# Fitting an antibody to a bacterial heptose phosphatase

A glutamate stands out from a helix of bacterial D,D-heptose 1,7-bisphosphate phosphatase, close to a hydrophobic patch where that helix meets a strand. This enzyme is our target, and our binder is an antibody Fv with chains VH and VL. All structures and binding outcomes here come from computation, and none has been measured at the bench.

Target sequence: MEKNNCIMTKKYIFLDRDGVIFKYRQNRYVNCVDDIEYIDGSLLALKKLHSAGVSVIVISNQAGVGKGLMMTEALSKITERMLDDAAKAGGEILDVFYCTHNVDENCDCRKPRPGLIFSAAKKYGFDPSKTYLIGDNISDIEAGRNGGCKTILVKTGNAALKPSDEWTAKPDFIEPDLLSAVKRVLNEDFGLI

Starting design: VH: QVQLVQSGAEVKKPGSSVKVSCKASGYTFTVSHINWVRQAPGQGLEWMGRVNVYYGKTDYAEKFKKRVTITADKSTSTAYMELSSLRSEDTAVYYCARELLWSNALDYWGQGTLVTVSS VL: EIVLTQSPDFQSVTPKEKVTITCSANSAISDVYWYQQKPDQSPKLWVHGTSNLASGVPSRFSGSGSGTDFTLTINSLEAEDAATYYCHHLYNLPLTFGGGTKVEIK

Predicted complex (target, then binder):
Amino acid sequence: MEKNNCIMTKKYIFLDRDGVIFKYRQNRYVNCVDDIEYIDGSLLALKKLHSAGVSVIVISNQAGVGKGLMMTEALSKITERMLDDAAKAGGEILDVFYCTHNVDENCDCRKPRPGLIFSAAKKYGFDPSKTYLIGDNISDIEAGRNGGCKTILVKTGNAALKPSDEWTAKPDFIEPDLLSAVKRVLNEDFGLI
Amino acid sequence: QVQLVQSGAEVKKPGSSVKVSCKASGYTFTVSHINWVRQAPGQGLEWMGRVNVYYGKTDYAEKFKKRVTITADKSTSTAYMELSSLRSEDTAVYYCARELLWSNALDYWGQGTLVTVSS
Amino acid sequence: EIVLTQSPDFQSVTPKEKVTITCSANSAISDVYWYQQKPDQSPKLWVHGTSNLASGVPSRFSGSGSGTDFTLTINSLEAEDAATYYCHHLYNLPLTFGGGTKVEIK
């Protein structure tokens, strides 16, 4: 082993939840397990990541809790179902990091701030510049950029969103959906496909 | 109505082991860590370790790493902490505490279990 | 390992007076968490994320700080506030506590 650093044996990736794994809900949160709908191919994408030894960390703004629109226990039940469904599909979600503050609480964790990225990277001992954040919104791309990640925008979120010159950060790549994004990541940077 | 209910007080001899249980109710047990924190008489709080309930993964304080085993049984919603090779210095109240996977706090605590190690 | 040093170890304070408790980390951390413990009781989460009061905590409490220095303040001490207060972090492993500050009514 070289004296400089330990050889990293685990690989990580950041995924947004809504508009990436779950179908985007116009003007409403996912408030209960019955609200969960998966984007076609998202569970297969989780399986591909797991089979390639890439650990998935979910990063999500969940302001509905801070606004009093969703109870903490509802978020817990939704999370349990997501973990179960990923496992049943042959995938794995290693961990979840949520910001549950109201949008006006000026916290460090709500995207586009990178606080959740830094918290996860510290917890698992990895360099965010060695991985990707896959999201569906400008706030995801900015959070990823601010956290030092490569960024991929998927088109499965709010359909009206397009990168523009007014975006403060542009994604490194754009893909139709999570499955396509995962195939790119595994082919180009992790040497698998 | 989140509750963490711990097993009763125990008296142990040096060199033996103790296993304390922590039964959770009123919340989604699997979407949490269960942390174990002890408090010797007249002393402060000391973090021992935790278990990720969903995956069974553990993190231990270095001081306890060779003597502690923390587990969780999803089917009974119960976490366990086993401490081996007991010494008189291990006399303490042992607490379990909930940490939601995405939370940054130990927001609900068990009532505590007194373990007395008498020589 | 992050070491949290609380000061003072003990305060005896006249009712209605201000109480200030400090928590100093040996290196920068993102946040601290405060717990209140009364004799023969389990600790209770009191302040999370440095400055956010837990549910049911009176507004006379406030938390502040950043980097290495954090403070819990009781602006006007009430009898029911007599307790031991602990700071705690979840910045990295191990998840250590401060040594505690016992607050009594004079």
């Amino acid at each position: 082993m070289e004296k400089n650093n330990c050889i990293m044996t685990k690989k990580y990736i950041f995924l947004d939840r809504d508009g990436v794994i779950f179908k985007y809900r116009q003007n409403r949160y996912v408030n209960c397990v019955d609200d969960i709908e998966y984007i076609d191919g998202s569970l297969l994408a989780l399986k591909k990541l797991h089979s390639a030894g890439v650990s998935v960390i979910v990063i999500s703004n969940q302001a509905g809790v801070g606004k009093g629109l969703m109870m903490t226990e509802a978020l817990s039940k939704i999370t349990e179902r997501m973990l179960d469904d990923a496992a049943k599909a042959g995938g794995e979600i290693l961990d979840v990091f949520y910001c549950t503050h109201n949008v006006d609480e000026n916290c460090d964790c709500r995207k586009p701030r990178p606080g959740l990225i830094f918290s996860a990277a510290k917890k698992y001992g990895f360099d965010p510049s060695k991985t990707y954040l896959i999201g569906d919104n400008i706030s995801d791309i900015e959070a990823g950029r601010n956290g030092g990640c490569k960024t991929i925008l998927v088109k499965t979120g709010n359909a009206a969103l397009k990168p523009s010159d007014e975006w403060t950060a542009k994604p490194d790549f754009i893909e139709p959906d999570l499955l396509s994004a995962v195939k790119r990541v595994l082919n180009e940077d992790f040497g698998l496909i | 109505q989140v509750q963490l209910v711990q097993s009763g007080a125990e008296v142990k001899k040096p060199g033996s082991s103790v296993k304390v249980s922590c039964k959770a109710s009123g919340y989604t047990f699997t979407v949490s860590h269960i942390n174990w924190v002890r408090q010797a008489p007249g002393q402060g709080l000391e973090w021992m370790g935790r278990v990720n309930v969903y995956y069974g993964k553990t993190d231990y304080a270095e001081k306890f790493k060779k003597r502690v085993t923390i587990t969780a049984d999803k089917s009974t919603s119960t976490a366990y902490m086993e401490l081996s090779s007991l010494r008189s210095e291990d006399t303490a109240v042992y607490y379990c505490a909930r940490e939601l996977l995405w939370s940054n706090a130990l927001d609900y605590w068990g009532q505590g279990t007194l373990v007395t190690v008498s020589s | 390992e992050i070491v949290l040093t609380q000061s003072p170890d003990f305060q005896s304070v006249t009712p209605k007076e201000k109480v200030t408790i400090t928590c100093s980390a040996n290196s920068a951390i993102s946040d601290v968490y405060w717990y209140q413990q009364k004799p023969d009781q389990s600790p209770k989460l009191w302040v999370h994320g440095t400055s956010n009061l837990a549910s049911g905590v009176p507004s006379r409490f406030s938390g502040s700080g950043s980097g290495t220095d954090f403070t819990l303040t009781i602006n006007s001490l009430e009898a029911e506030d007599a307790a031991t207060y602990y700071c705690h972090h979840l910045y990295n492993l191990p998840l250590t506590f401060g040594g505690g500050t016992k607050v009594e009514i004079k």

Numbering runs sequentially along each chain, following no antibody scheme. That glutamate is target Glu80, and it meets VH Thr28, Thr30 and Val31 in CDR-H1. CDR-H2 lies further along the helix and against the following loop, CDR-H3 reaches the strand, and CDR-L3 rests on target Lys122. Each trial modifies the current lead, the best design so far.

## 1. VH L100W

VH Leu100, in CDR-H3, only grazes target Thr72 and Ser76. Does L100W favour binding or disfavour it?

Result: The prediction strongly disfavours it.

No reliable pose emerges, so the new contacts are unknown. The bulky indole may simply lack room. The starting design remains the current lead.

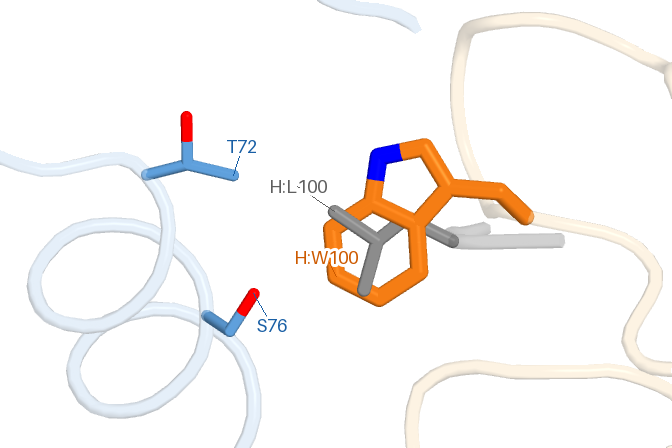
VH L100W near target Thr72 and Ser76, with the old side chain gray, the new one orange and target residues blue. Here and below, any dashes link polar atoms that lie close in one sampled model; only those that persist from model to model count as bonds in the text.

## 2. VH Y54Q

VH Tyr54, in CDR-H2, lies against target Leu83 and Asp84, hydrogen bonding to their backbone and to the Asp84 side chain. Compared with the current lead, does Y54Q improve binding?

Result: No, predicted binding declines sharply.

The variant cannot be placed with confidence. Glutamine can form hydrogen bonds, but probably cannot replace the ring's reach and packing surface.

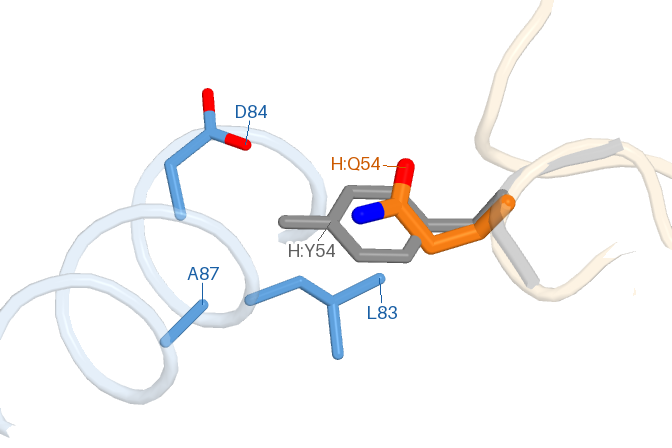
VH Y54Q, laid onto the earlier pose, with target Leu83, Asp84 and Ala87.

## 3. VH V31T and Y54T

VH Val31 nestles against target Ser76, Thr79 and Glu80, while VH Tyr54 engages target Leu83 and Asp84. Do V31T and Y54T together tend to improve binding or spoil it?

Result: They are predicted to spoil it badly.

There is no trustworthy pose to inspect. One substitution trades a methyl for a hydroxyl and the other removes a ring, so either or both could be responsible.

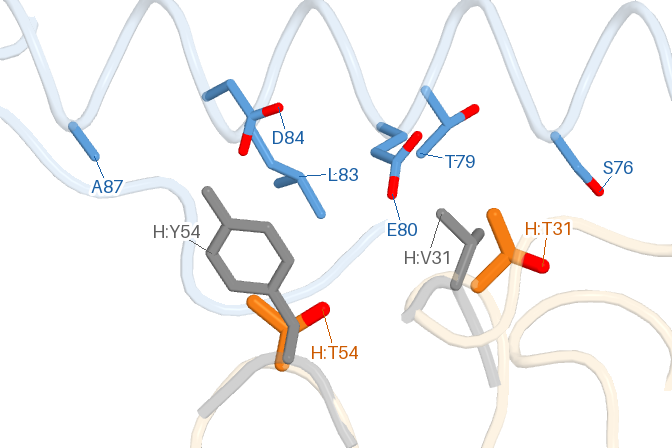
VH V31T and Y54T, laid onto the earlier pose, with target Ser76, Thr79, Glu80, Leu83 and Asp84.

## 4. VH H33Y

VH His33, in CDR-H1, just brushes target Lys123. Put plainly, does H33Y help or harm binding?

Result: It helps, according to the prediction.

VH Tyr33 hydrogen bonds to target Lys123. The longer side chain probably brings an acceptor within reach of the lysine's amino group. H33Y joins the current lead.

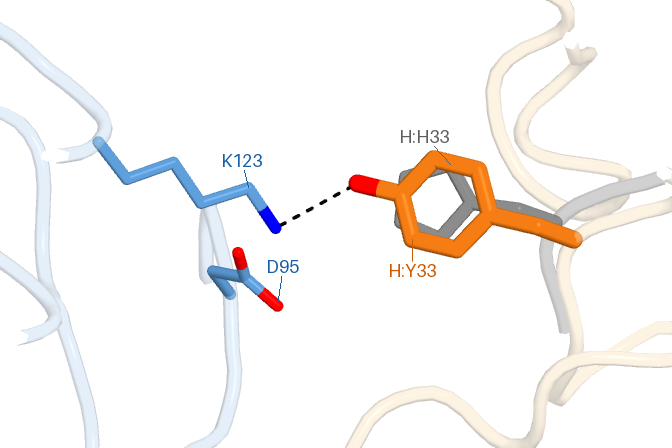
VH H33Y with target Asp95 and Lys123.

## 5. VH Y55Q and L100P

VH Tyr55, in CDR-H2, rests on target Glu92 and Leu94 and hydrogen bonds to the Ile93 backbone. VH Leu100 skims target Thr72 and Ser76. What is the call on Y55Q with L100P: keep, cut or indifferent?

Result: Cut; modelled binding is far worse.

The pose becomes uncertain. Losing the ring may loosen packing, and proline may distort CDR-H3, but this trial cannot separate the effects.

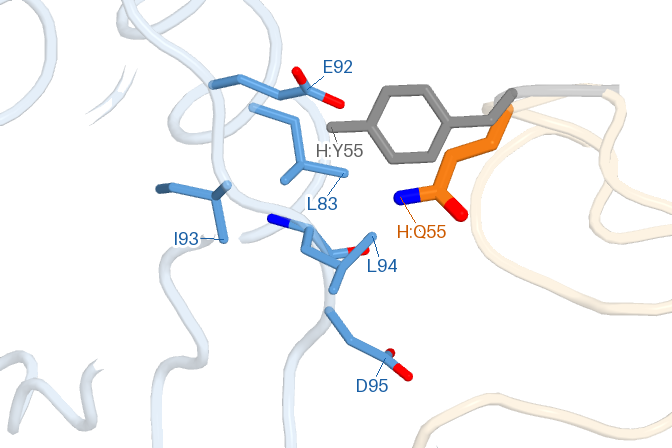
VH Y55Q, laid onto the earlier pose, with target Glu92, Ile93 and Leu94.

## 6. VH L101V

VH Leu101, in CDR-H3, sits against Val96 on the target's strand. What is the verdict on L101V: tighter, looser or the same?

Result: Much looser, as computed.

No dependable pose is found. Valine is still hydrophobic, but it is shorter and branches nearer the backbone, so it may fall short of the strand.

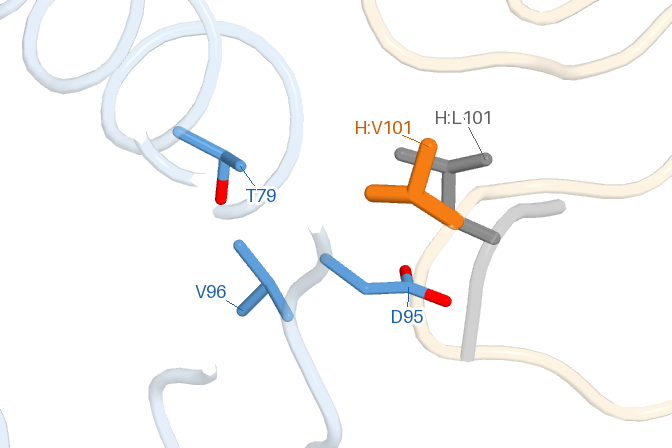
VH L101V with target Thr79, Asp95 and Val96.

## 7. VL L93K

VL Leu93, in CDR-L3, makes no consistent contact with the target. Does L93K favour binding or disfavour it?

Result: It favours predicted binding.

The lysine makes no consistent contact either, so the contacts do not explain the gain. The current lead now carries VH H33Y and VL L93K.

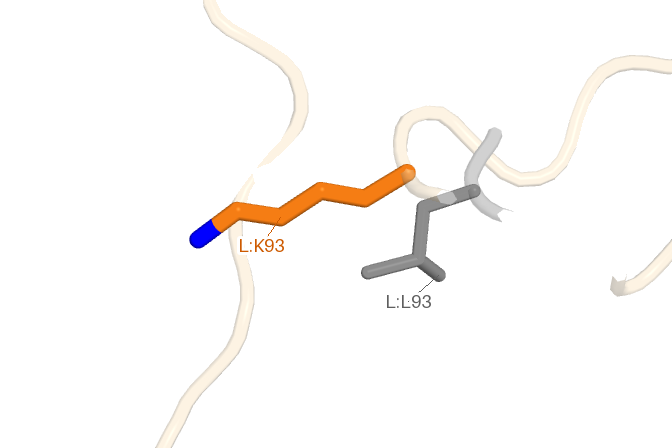
VL L93K, with no target residue near enough to be drawn.

## 8. VH Y33I

VH Tyr33 hydrogen bonds to target Lys123. Does the Y33I version bind better than the current lead?

Result: No, computed binding declines.

Isoleucine has no lasting contact with the target, although VH Trp102 gains packing against target Val96 and Phe97. That gain apparently cannot make up for the lost hydrogen bond.

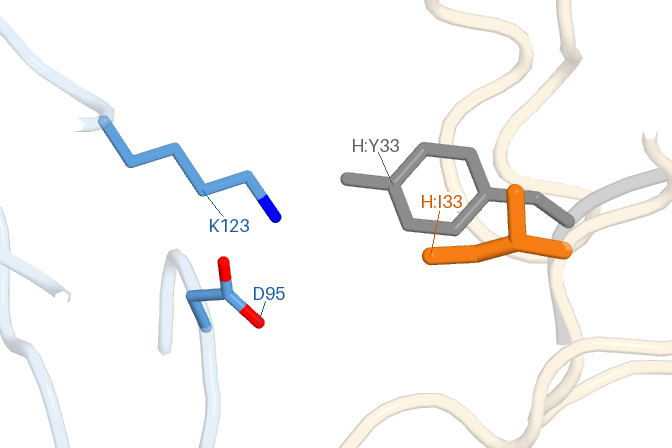
VH Y33I with target Asp95 and Lys123.

## 9. VH W102M

VH Trp102, in CDR-H3, presses against target Leu75, Ser76 and Tyr98. Does W102M tend to improve binding or spoil it?

Result: It is expected to spoil it severely.

The binder's placement is no longer clear. A broad, rigid indole can span helix and strand, which a slender, flexible methionine probably cannot.

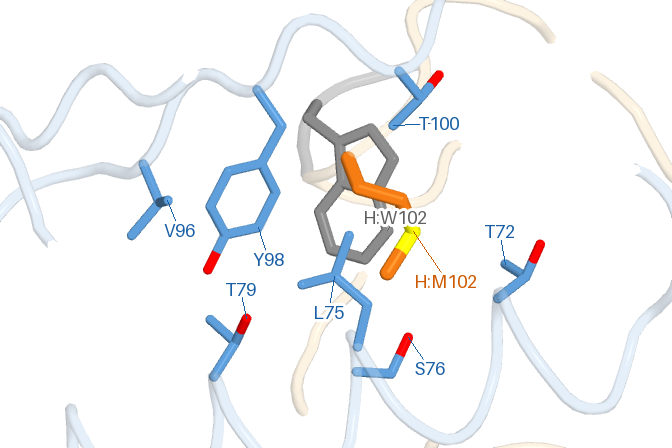
VH W102M with target residues including Leu75, Ser76, Val96 and Tyr98.

## 10. VH Y54W

VH Tyr54 leans on target Leu83 and hydrogen bonds to Asp84 and the backbone of both. Does Y54W help or harm?

Result: It harms predicted binding.

Tryptophan lies against target Glu80, Leu83 and Asp84, but the hydrogen bonds vanish. The loss is milder than with glutamine, suggesting that an aromatic ring does part of the job and tyrosine's hydroxyl adds to it.

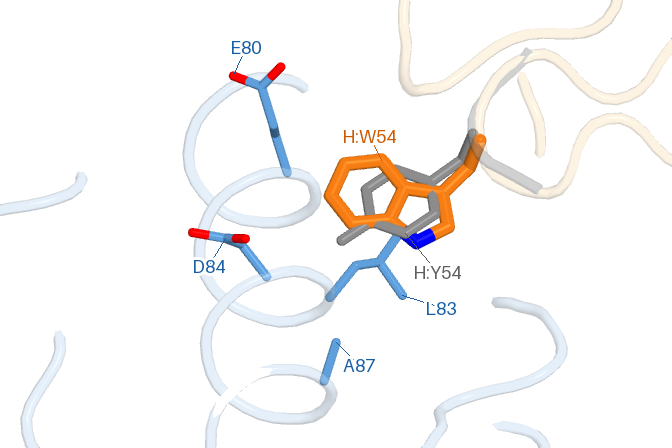
VH Y54W with target Glu80, Leu83, Asp84 and Ala87.

## 11. VH V31S

VH Val31 fits against target Ser76, Thr79 and Glu80. How should we call V31S: keep, cut or indifferent?

Result: Cut; predicted binding worsens greatly.

The pose is too uncertain to give contacts. Small, polar serine probably leaves a gap where valine lays nonpolar surface against the helix.

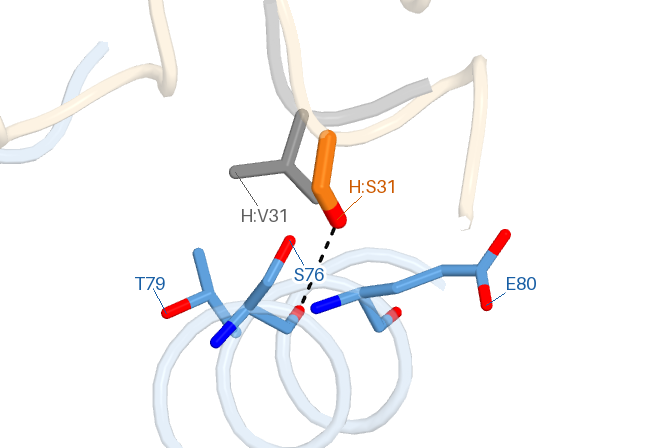
VH V31S with target Ser76, Thr79 and Glu80.

## 12. VH Y27K

VH Tyr27, in CDR-H1, makes only glancing contact with target Glu73. Is binding with Y27K tighter, looser or the same?

Result: Far looser, by prediction.

Lysine near glutamate sounds attractive, yet no reliable pose results. The faint original contact does not explain so large a loss; perhaps the ring supports the shape of CDR-H1.

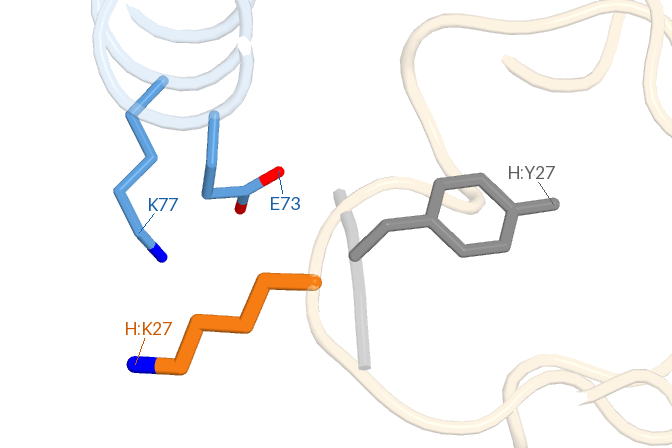
VH Y27K, laid onto the earlier pose, with target Glu73 and Lys77.

## 13. VH Y33M

VH Tyr33 has its hydrogen bond to target Lys123. Does Y33M favour binding or disfavour it?

Result: It disfavours modelled binding.

Methionine merely brushes target Asp95 and Lys123, while VH Trp102 picks up target Phe97. As with isoleucine, a nonpolar side chain seems a poor partner for the lysine's charged tip.

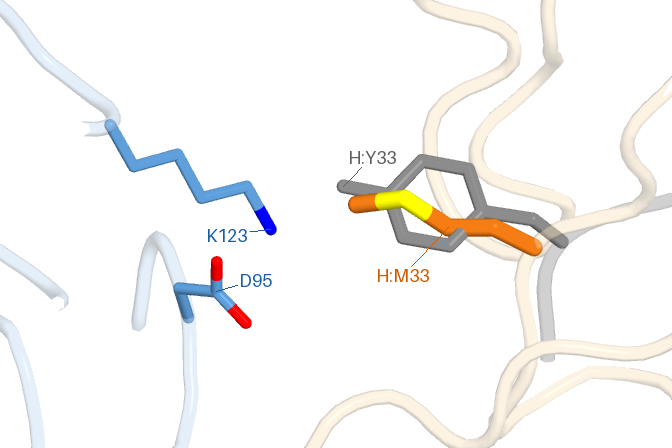
VH Y33M with target Asp95 and Lys123.

## 14. VH T28S

VH Thr28, in CDR-H1, hydrogen bonds to target Glu73 through its backbone and side chain, and rests against target Glu80. Does T28S improve on the current lead?

Result: No, predicted binding falls steeply.

Serine touches target Ser76 and Glu80 and hydrogen bonds to the latter, while VH Trp102 gains contact with target Thr79. The bonds to Glu73 are gone. Threonine's methyl may orient the residue so that they can form.

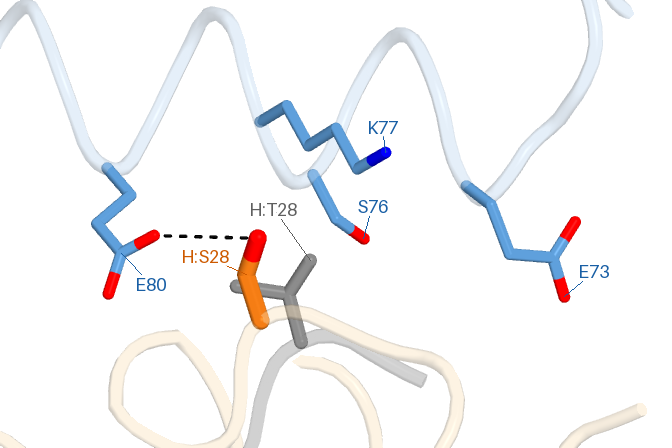
VH T28S with target Glu73, Ser76, Lys77 and Glu80.

## 15. VH V31I and VL L95I

VH Val31 contacts target Ser76, Thr79 and Glu80, whereas VL Leu95, in CDR-L3, has no regular partner on the target. Do V31I and L95I tend to improve binding or spoil it?

Result: Together they are predicted to improve it.

VH Ile31 keeps the same neighbours, VL Ile95 still has no regular partner, and VH Trp102 gains packing against target Thr72. The extra carbon at VH position 31 may fill space better, though neither substitution is tested alone. Both enter the current lead.

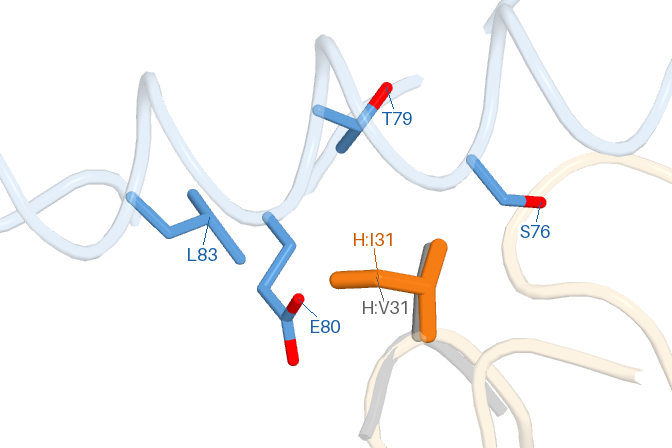
VH V31I with target Ser76, Thr79, Glu80 and Leu83.

## 16. VH Y27F and Y55E

VH Tyr27 grazes target Glu73. VH Tyr55 now lies on target Glu92 and Ile93 and hydrogen bonds to the Ile93 backbone. Do Y27F and Y55E help or harm?

Result: They greatly harm computed binding.

No convincing pose appears. Y55E removes a ring and puts negative charge near target Glu92, a plausible cause, but Y27F may contribute too. Neither is carried forward.

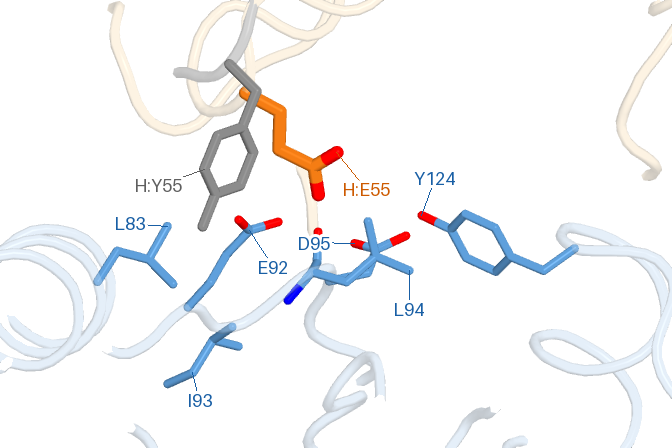
VH Y55E, laid onto the earlier pose, with target Glu92, Ile93, Leu94 and Asp95.

## The final design

The best design comes from trial 15 and carries VH V31I and H33Y with VL L93K and L95I. Its predicted binding is far better than that of the start, and its interface is modelled with confidence.

Final sequence: VH: QVQLVQSGAEVKKPGSSVKVSCKASGYTFTISYINWVRQAPGQGLEWMGRVNVYYGKTDYAEKFKKRVTITADKSTSTAYMELSSLRSEDTAVYYCARELLWSNALDYWGQGTLVTVSS VL: EIVLTQSPDFQSVTPKEKVTITCSANSAISDVYWYQQKPDQSPKLWVHGTSNLASGVPSRFSGSGSGTDFTLTINSLEAEDAATYYCHHLYNKPITFGGGTKVEIK

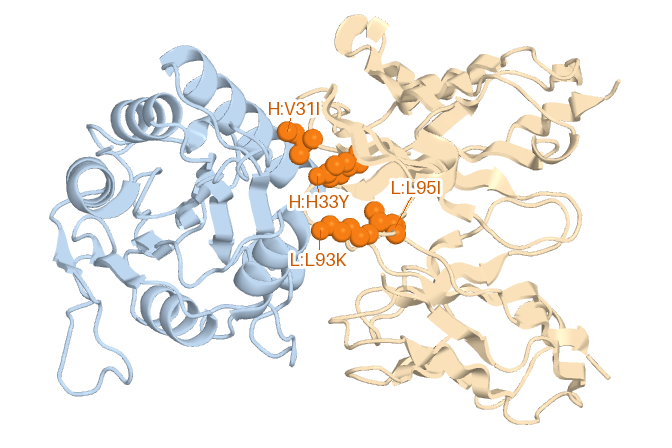
The final complex, with the target pale blue, the binder pale orange and side chains that differ from the start as orange spheres.

## What does this target want?

Along the target's acidic helix, the predictions favour well-placed hydroxyls: VH Thr28 for Glu73 and VH Tyr54 for Asp84 and the nearby backbone. VH Thr30 bonds to target Glu80, though no trial tests it. VH position 31 suits a branched hydrophobic side chain, either valine or, alongside VL Ile95, isoleucine.

At the strand, they favour substantial nonpolar side chains, with VH Leu101 on target Val96 and VH Trp102 spanning target Leu75 and Tyr98. VH Tyr33 supplies a hydrogen bond partner for target Lys123. VH Tyr55 appears worth keeping against the target's Glu92 and Ile93, although it is only ever changed in pairs. VL Tyr91 and Asn92, both untested, meet target Lys122, while VL Lys93 is favoured without any consistent contact.

The predictions argue against shrinking the packing side chains, giving up the hydroxyl at VH position 33 or 54, or placing tryptophan at VH 100 or lysine at VH 27, however lightly those positions touch the target. Even conservative trims, such as VH T28S and L101V, carry a large predicted cost.